Side-chain changes in a minibinder against a GIY-YIG nuclease family protein

The starting design is a 67-residue minibinder that lays two helices, a strand and a loop against its target, a GIY-YIG nuclease family protein from a Candidatus Lokiarchaeota archaeon.

Target sequence: MKGTYILVIKLSQNCIIIIGALGPISFPKGLYFYVGSAMATTGALTLLNRVKRHLLNDSRKKLHWHIDYLLKSNYAQISKVFLIPSEEKYECIIAREILKKSDDYINNFGSSDCSCKSHLFYINRLSSFELSDIIGD

Starting design: NLPELPVFINSKYASKEKEFREDGEEIAKAIKKRYGKDAKVIIPENFTLRKLAEGLKKRIEDYEKEQ

Folding the sequences together gives this model.
């Protein structure tokens, strides 16, 4: 199944994490939304297998993508996953819509091969943001 | 207008609803295995998300025709 997925990531503490070539980044505690795509019908790049890869806890796994560095932190936990099946690649469109609703974003995170500012967004619980306005129930 | 995330539900997706729910359940098991906690996999059923996705698709198609 092809489409876009969203990882809702809870950081339990303020922390500084080295995110590959982006270097050390300060992450306030709270909720983060990561937008990824999976545009294959079979194999490792399906929605199911891409998300399962993000959930692997293998200390010997090479850190390849920005998201790998974040998810390695003991402070980071995936609390929700949204699966948005589509035949079309809507990753950047969805990222732009989430940006409009976010309190902040991590510049250049996961966006090296698109025109988006970021694919990782900070959503402060003090804002009036409601996930149902973006994802639905 | 506030943007709503697309849920792309077409005739292909509707016929695969069971498979999609089974995939969601596998992901919930993987979250529980990694974090030791129950997690929700959310399958959006909101028509507003579908309408937004349809509108975005139409705008992209119109842009491509004008190129």
């Amino acid at each position: 199944m092809k489409g876009t997925y969203i990882l809702v990531i809870k950081l339990s503490q303020n922390c500084i994490i080295i995110i590959g070539a982006l270097g050390p980044i300060s992450f306030p505690k709270g909720l983060y939304f990561y937008v990824g795509s999976a545009m294959a019908t079979t194999g490792a790049l399906t929605l199911l297998n891409r998300v399962k890869r993000h959930l692997l806890n293998d200390s010997r796994k090479k850190l390849h993508w920005h998201i790998d560095y974040l998810l390695k932190s003991n402070y980071a936990q995936i609390s929700k996953v949204f699966l948005i099946p589509s035949e079309e690649k809507y990753e950047c469109i969805i990222a732009r819509e989430i940006l409009k609703k976010s309190d902040d974003y991590i510049n250049n995170f996961g966006s090296s091969d698109c025109s988006c500012k970021s694919h990782l967004f900070y959503i402060n619980r003090l804002s009036s943001f409601e996930l149902s306005d973006i994802i639905g129930d | 207008n506030l943007p709503e995330l697309p849920v792309f539900i077409n005739s292909k997706y509707a016929s695969k609803e069971k498979e999609f729910r089974e995939d969601g359940e596998e992901i919930a098991k993987a979250i529980k295995k990694r974090y030791g906690k129950d997690a929700k996999v959310i399958i959006p059923e909101n028509f507003t998300l579908r309408k937004l996705a349809e509108g975005l698709k139409k705008r992209i198609e119109d842009y491509e025709k004008e190129q």

All structures and binding outcomes here are computational estimates, and none has been measured.

The binder's first helix rests on a hydrophobic patch that includes target L48, V51 and L55, and its R34 hydrogen-bonds to the nearby target backbone. Binder I42, in the second strand, pairs with the backbone of target V81. Binder loop residues F8 and Y13 lie near target P85 and S86, while the second helix touches target I93 and I135. Each trial modifies the working design, meaning the best design so far, and is compared with it.

Trial 1 makes the change Y35V in the first helix, where the tyrosine packs against target Q77 and I78 and hydrogen-bonds to the I78 backbone. Given Y35V, binding is expected to diminish. The variant cannot be placed reliably on the target. Valine is short and has no hydroxyl, so it probably preserves neither interaction.

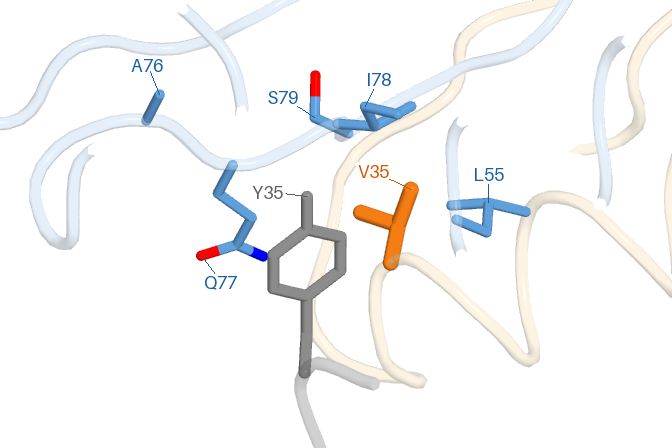
Y35V laid onto the earlier pose, with the old side chain gray, the new one orange, and target residues including Q77 and I78 blue. Dashes in these pictures mark polar contacts in a single prediction; the discussion ignores those that don't recur across predictions.

Trial 2 puts a polar residue at the same site with Y35N. Next to the working design, this variant is predicted to bind worse, and its placement is also uncertain. Asparagine can form hydrogen bonds, but presumably lacks the reach and packing surface of the ring.

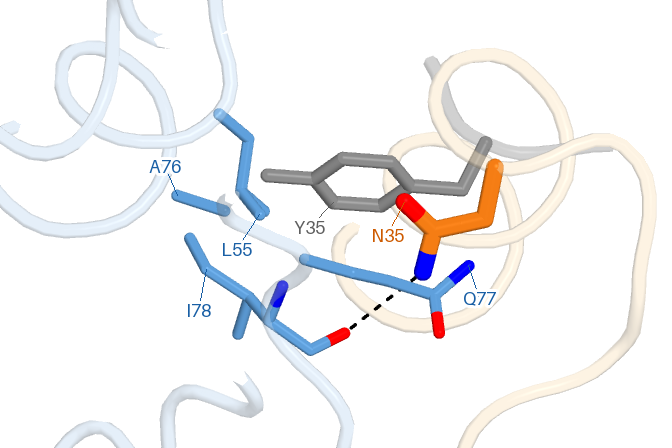
Y35N beside target L55, A76, Q77 and I78.

Trial 3, D23K, reverses the charge of a first-helix residue resting on target L48. The variant probably binds better, as modelled, and becomes the working design. Lysine still touches L48, but the binder shifts, bringing its L5, V7 and K12 against target Y90, P85 and E87, respectively, while its E26 loses a salt bridge to target K52. The benefit may come from this rearrangement more than from the lysine's own contact.

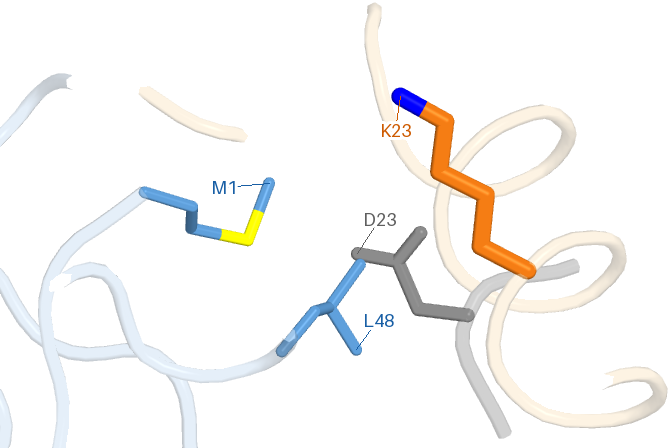
D23K beside target M1 and L48.

Trial 4 tests K51L in the second helix, where the lysine only grazes target I135. According to the prediction, the variant binds worse than the working design. Leucine finds target Y90 and I94 in a shifted pose, but binder L5 leaves Y90 and binder K12 loses its salt bridge to target E87. Although other salt bridges form, the exchange appears to cost more than it returns.

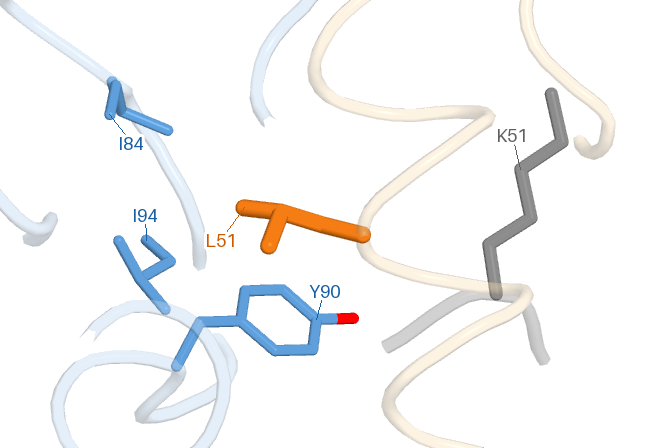
K51L near target I84, Y90 and I94, with the old binder laid onto the new pose.

Trial 5 combines Y35N/E45P/I60L. In the working design, Y35 lies against target Q77 and I78, loop residue E45 has no lasting contact, and second-helix I60 meets target R125 and L126. The variant is computed to associate far less readily, and no dependable pose emerges. Y35N is unfavorable alone in trial 2, which makes it a suspect, but the three effects cannot be separated.

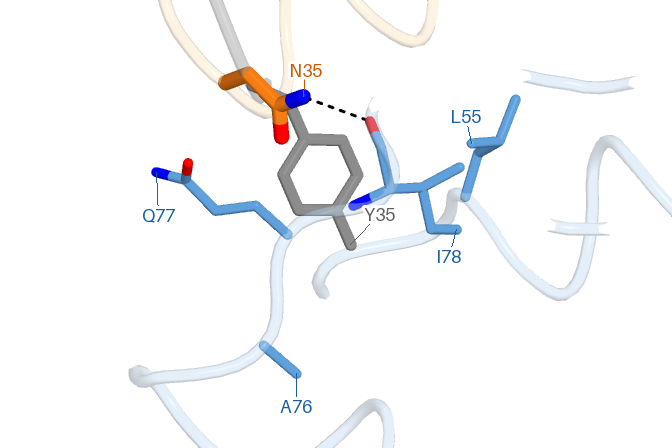
The Y35N change near target L55, A76, Q77 and I78.

Trial 6 is E26R, at a first-helix glutamate that now just brushes target K52. Introducing it brings a large decline in predicted binding and leaves the pose unresolved. Repulsion between arginine and K52 is conceivable, but there are no contacts to establish charge as the cause.

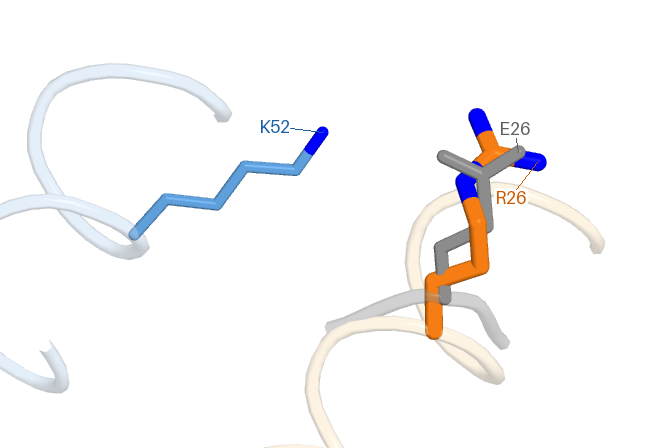
E26R beside target K52.

Trial 7 makes Y13L/Y35N/K57E. Binder Y13 nestles among target M1, P85, S86 and E87, hydrogen-bonding to E87 and the K2 backbone. Binder Y35 meets target Q77 and I78, while second-helix K57 has no steady partner. With these changes, binding is expected to be greatly diminished. No reliable pose results, plausibly because two engaged tyrosines disappear together, though no single change can be blamed.

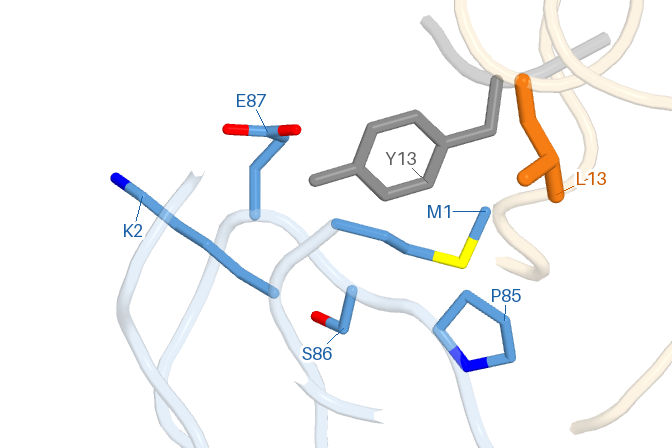
Y13L among target M1, K2, P85, S86 and E87.

Trial 8 repeats Y35V, removing the ring from target Q77 and I78 with binder K23 now present. Compared with the working design, the variant is predicted to bind far worse and has no convincing placement. The contacts gained with D23K apparently cannot stand in for this tyrosine.

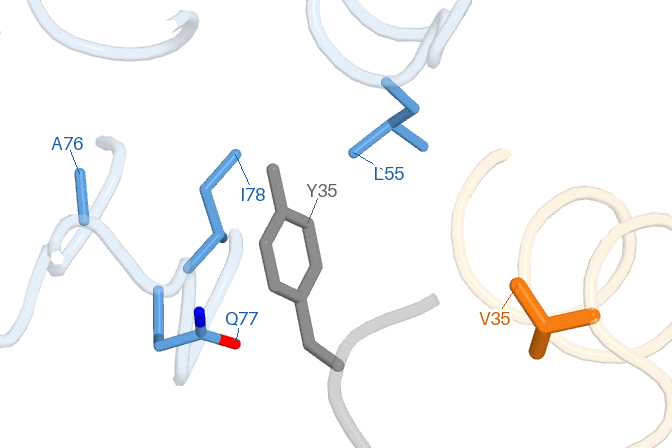
Y35V laid onto the earlier pose, near target L55, A76, Q77 and I78.

Trial 9 tests L5I in the first strand, where leucine touches target Y90 and I94. The modelled variant probably binds worse. Isoleucine contacts target S79 instead, and despite some gains along the first helix, binder L2, V7 and K12 lose packing against target E97, P85 and E87. Moving the side-chain branch closer to the backbone may alter how this whole segment lies.

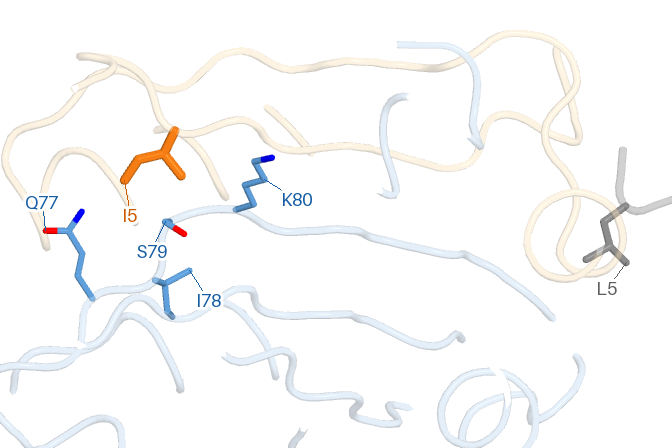
L5I near target Q77, I78, S79 and K80, with the old binder laid onto the new pose.

Trial 10, E26K, returns to the glutamate at the edge of target K52. The prediction has this variant binding about as well as the working design, which stays as it is. The lysine makes no persistent contact. Since a positive charge is tolerated here, simple repulsion does not explain the arginine result, and the contacts leave the difference unexplained.

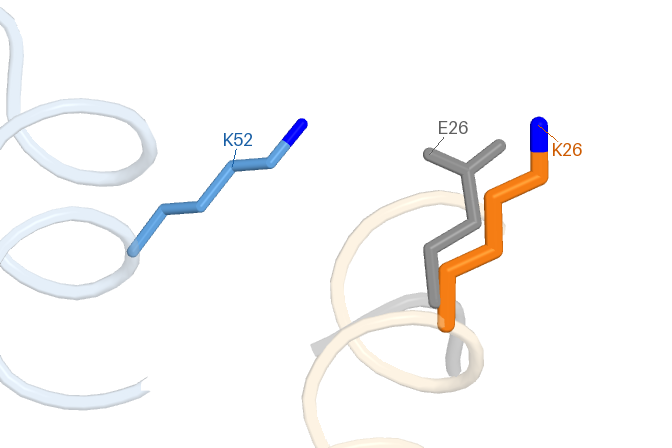
E26K beside target K52.

Trial 11 combines Y35T/K40L/E45H. It replaces the tyrosine on target Q77 and I78, a second-strand lysine whose backbone pairs with target S79 and V81, and the unengaged loop glutamate. The variant is modelled as associating far less readily, with no settled pose. Threonine resembles valine in size and may share its shortcomings at position 35, although the other changes could contribute.

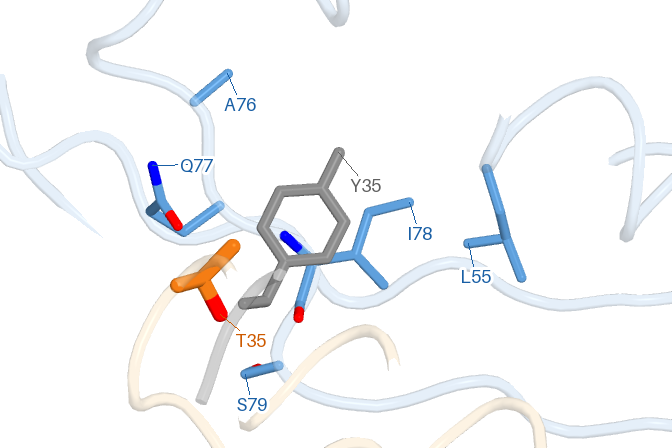
Y35T laid onto the earlier pose, near target Q77, I78 and S79.

Trial 12, Y35L, offers target Q77 and I78 a sizeable aliphatic side chain in place of the ring. The result is a steep drop in predicted binding, again without a trustworthy pose. Hydrophobic character alone seems insufficient at this position.

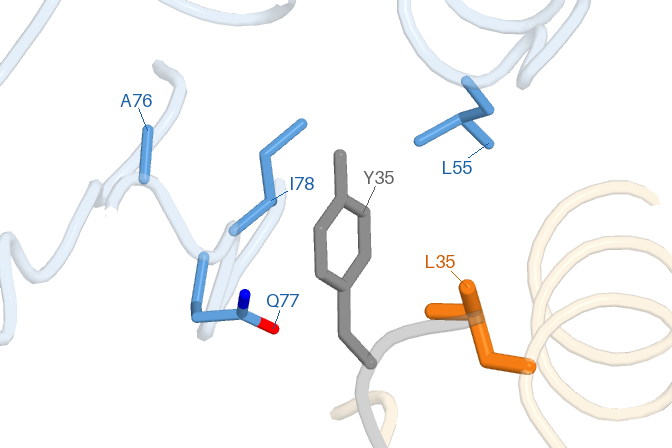
Y35L laid onto the earlier pose, near target L55, A76, Q77 and I78.

Trial 13 isolates K57E, at the second-helix lysine with no steady partner. Given this change, binding is expected to be essentially unaltered, and it is not carried forward. Glutamate is likewise unengaged, which probably explains the tolerance despite small contact changes elsewhere. This points toward the tyrosine replacements as the source of the loss in trial 7.

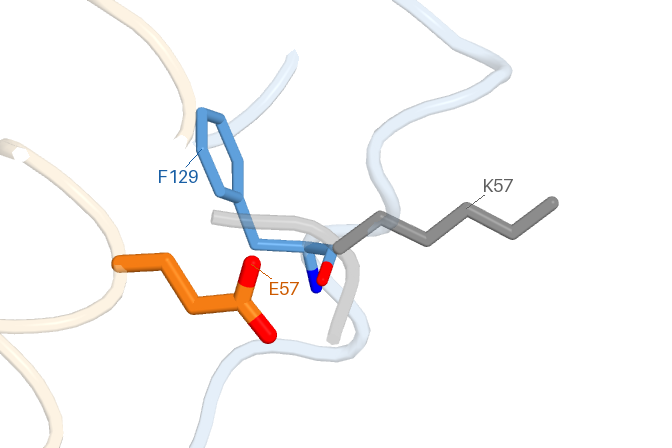
K57E near target F129, with the old binder laid onto the new pose.

Trial 14 makes E26Y/I42Y/Y63L. Binder E26 skims target K52, and second-helix Y63 has no regular contact. Binder I42 packs against target K80 and F82 and forms backbone hydrogen bonds with V81 and L83. Next to the working design, the variant is predicted to bind far worse, and its position cannot be assigned. A bulky ring at 42 might disturb the strand pairing, but that change is not tested alone.

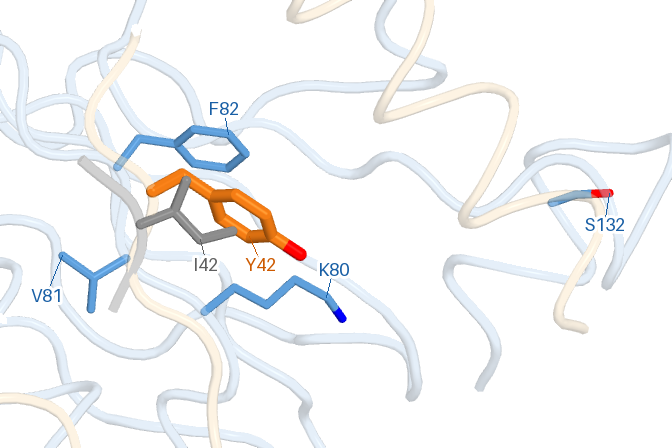
I42Y beside target K80, V81, F82 and S132.

Trial 15, Y13E, changes only the loop tyrosine that sits among target M1, P85, S86 and E87. By the computed estimate, the variant probably binds far worse. No clear pose is available, but glutamate would give up the ring's packing and bring a negative charge near target E87, either of which could be costly.

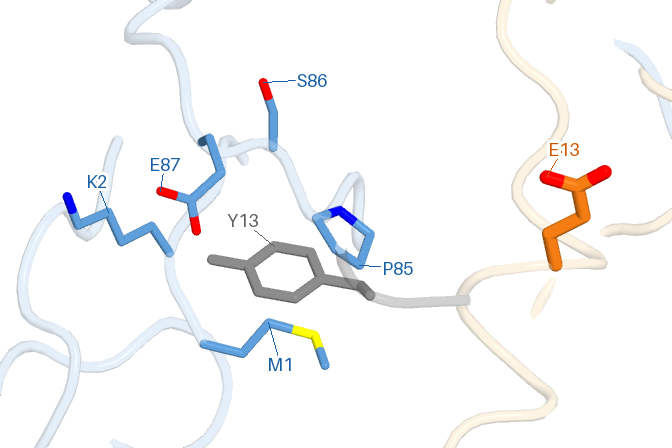
Y13E laid onto the earlier pose, among target M1, K2, P85, S86 and E87.

Trial 16 combines L5V/K23D/A53F. Binder L5 touches target Y90 and I94, binder K23 rests on target L48, and A53 in the second helix has no stable contact. According to the prediction, the variant binds far better, and it becomes the working design.

The pose shifts, and F53 settles among target E97, I98, K101, F129 and I134. Binder V5 now meets target L83, and the restored D23 stays on target L48. Binder E4 gains a salt bridge to target K80 and binder P6 packs against target F82, while binder K12 leaves target E87. An aromatic ring plausibly covers a hydrophobic surface beyond alanine's reach, but the credit belongs to the three changes jointly. Their success despite undoing D23K suggests that an earlier gain can become dispensable in a new pose.

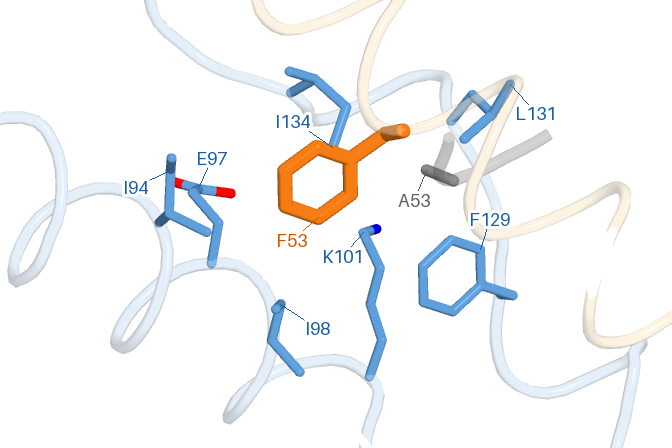
A53F among target E97, I98, K101, F129 and I134, with the old binder laid onto the new pose.

Trial 17 tests R59A in the second helix, where arginine lies against target V8 and L31 and hydrogen-bonds to target S79. The variant is computed to associate far more readily and becomes the working design. Alanine keeps the contact with V8 and also touches target K80. A small, neutral, helix-favoring residue may let the helix seat more comfortably near the positive target residues K10 and K80. The contacts explain the size of the gain only partly, since binder K37 and K58 now approach those same lysines.

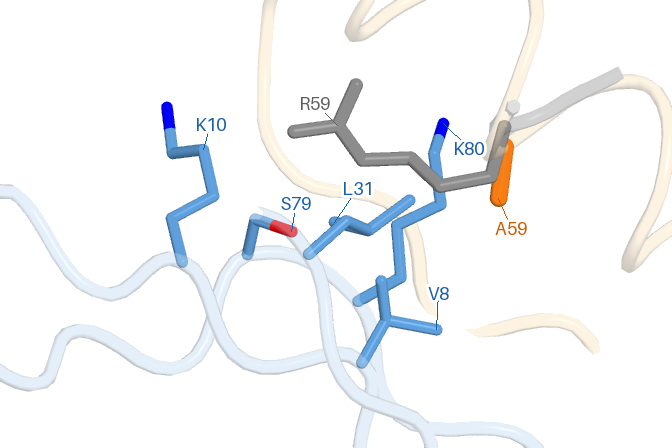
R59A near target V8, K10, L31, S79 and K80.

Trial 18, L49I, alters a second-helix leucine in glancing contact with target I93, I94, I134, I135 and G136. Introducing it gives no appreciable shift in predicted binding, so leucine stays. Isoleucine lightly touches target Y90, I134 and I135, and such loose packing probably does little to distinguish the two isomers.

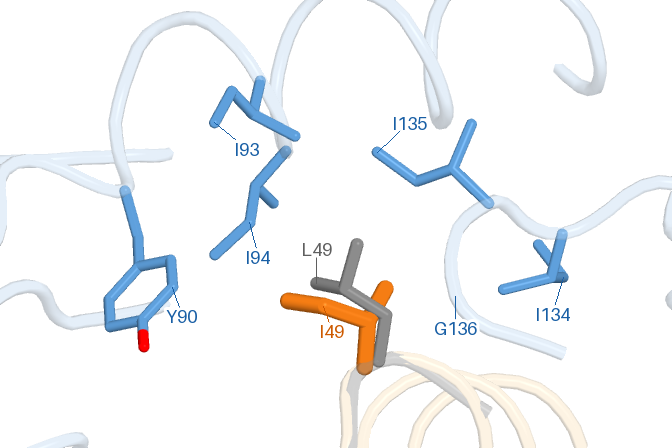
L49I near target Y90, I93, I94, I134 and I135.

Trial 19 makes Y35M, where the tyrosine packs against target Q77 and I78 and again hydrogen-bonds to the I78 backbone. With methionine, binding is expected to weaken. The new side chain touches target S79 instead. Binder E4 loses its bonds to target K80 and V81, and binder R34 loses its hydrogen bond to target H54. A long, flexible side chain apparently cannot replace the ring and its hydroxyl.

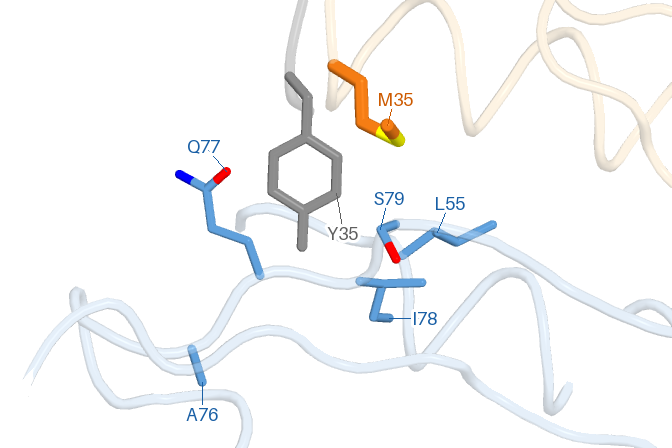
Y35M beside target L55, A76, Q77, I78 and S79.

The best design overall is that of trial 17. It differs from the start by L5V/A53F/R59A and is predicted to bind far better, with a confidently modelled interface.

Final design: NLPEVPVFINSKYASKEKEFREDGEEIAKAIKKRYGKDAKVIIPENFTLRKLFEGLKKAIEDYEKEQ

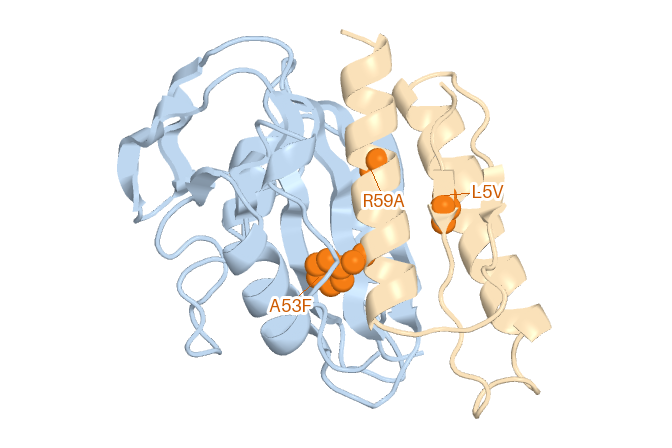
The final complex, with the target pale blue, the binder pale orange, and the side chains that differ from the start as orange spheres.

The predictions favor a binder that pairs with the target's strand at V81 and L83, here through the backbone of E4, P6 and F8, and covers the surrounding hydrophobic surfaces with two helices. On the first helix, nonpolar I27, A30 and I31 cover the patch formed by target L48, V51 and L55, while R34 and Y35 reach the target backbone. On the second, large hydrophobic residues at 52, 53, 56 and 60 cover a surface that includes target I6, F33, I98 and F129. Phenylalanine at 53 and valine at 5 are favored as part of a combination, whereas alanine over arginine at 59 is supported on its own.

The predictions also favor keeping tyrosine at binder positions 35 and 13, where it can both pack and hydrogen-bond. They tolerate lysine at 26, isoleucine at 49 and glutamate at 57 in the designs where those positions are barely engaged. They argue against aliphatic or small polar residues at 35, glutamate at 13, arginine at 26, and changes such as L5I and K51L that gain a local contact while displacing others.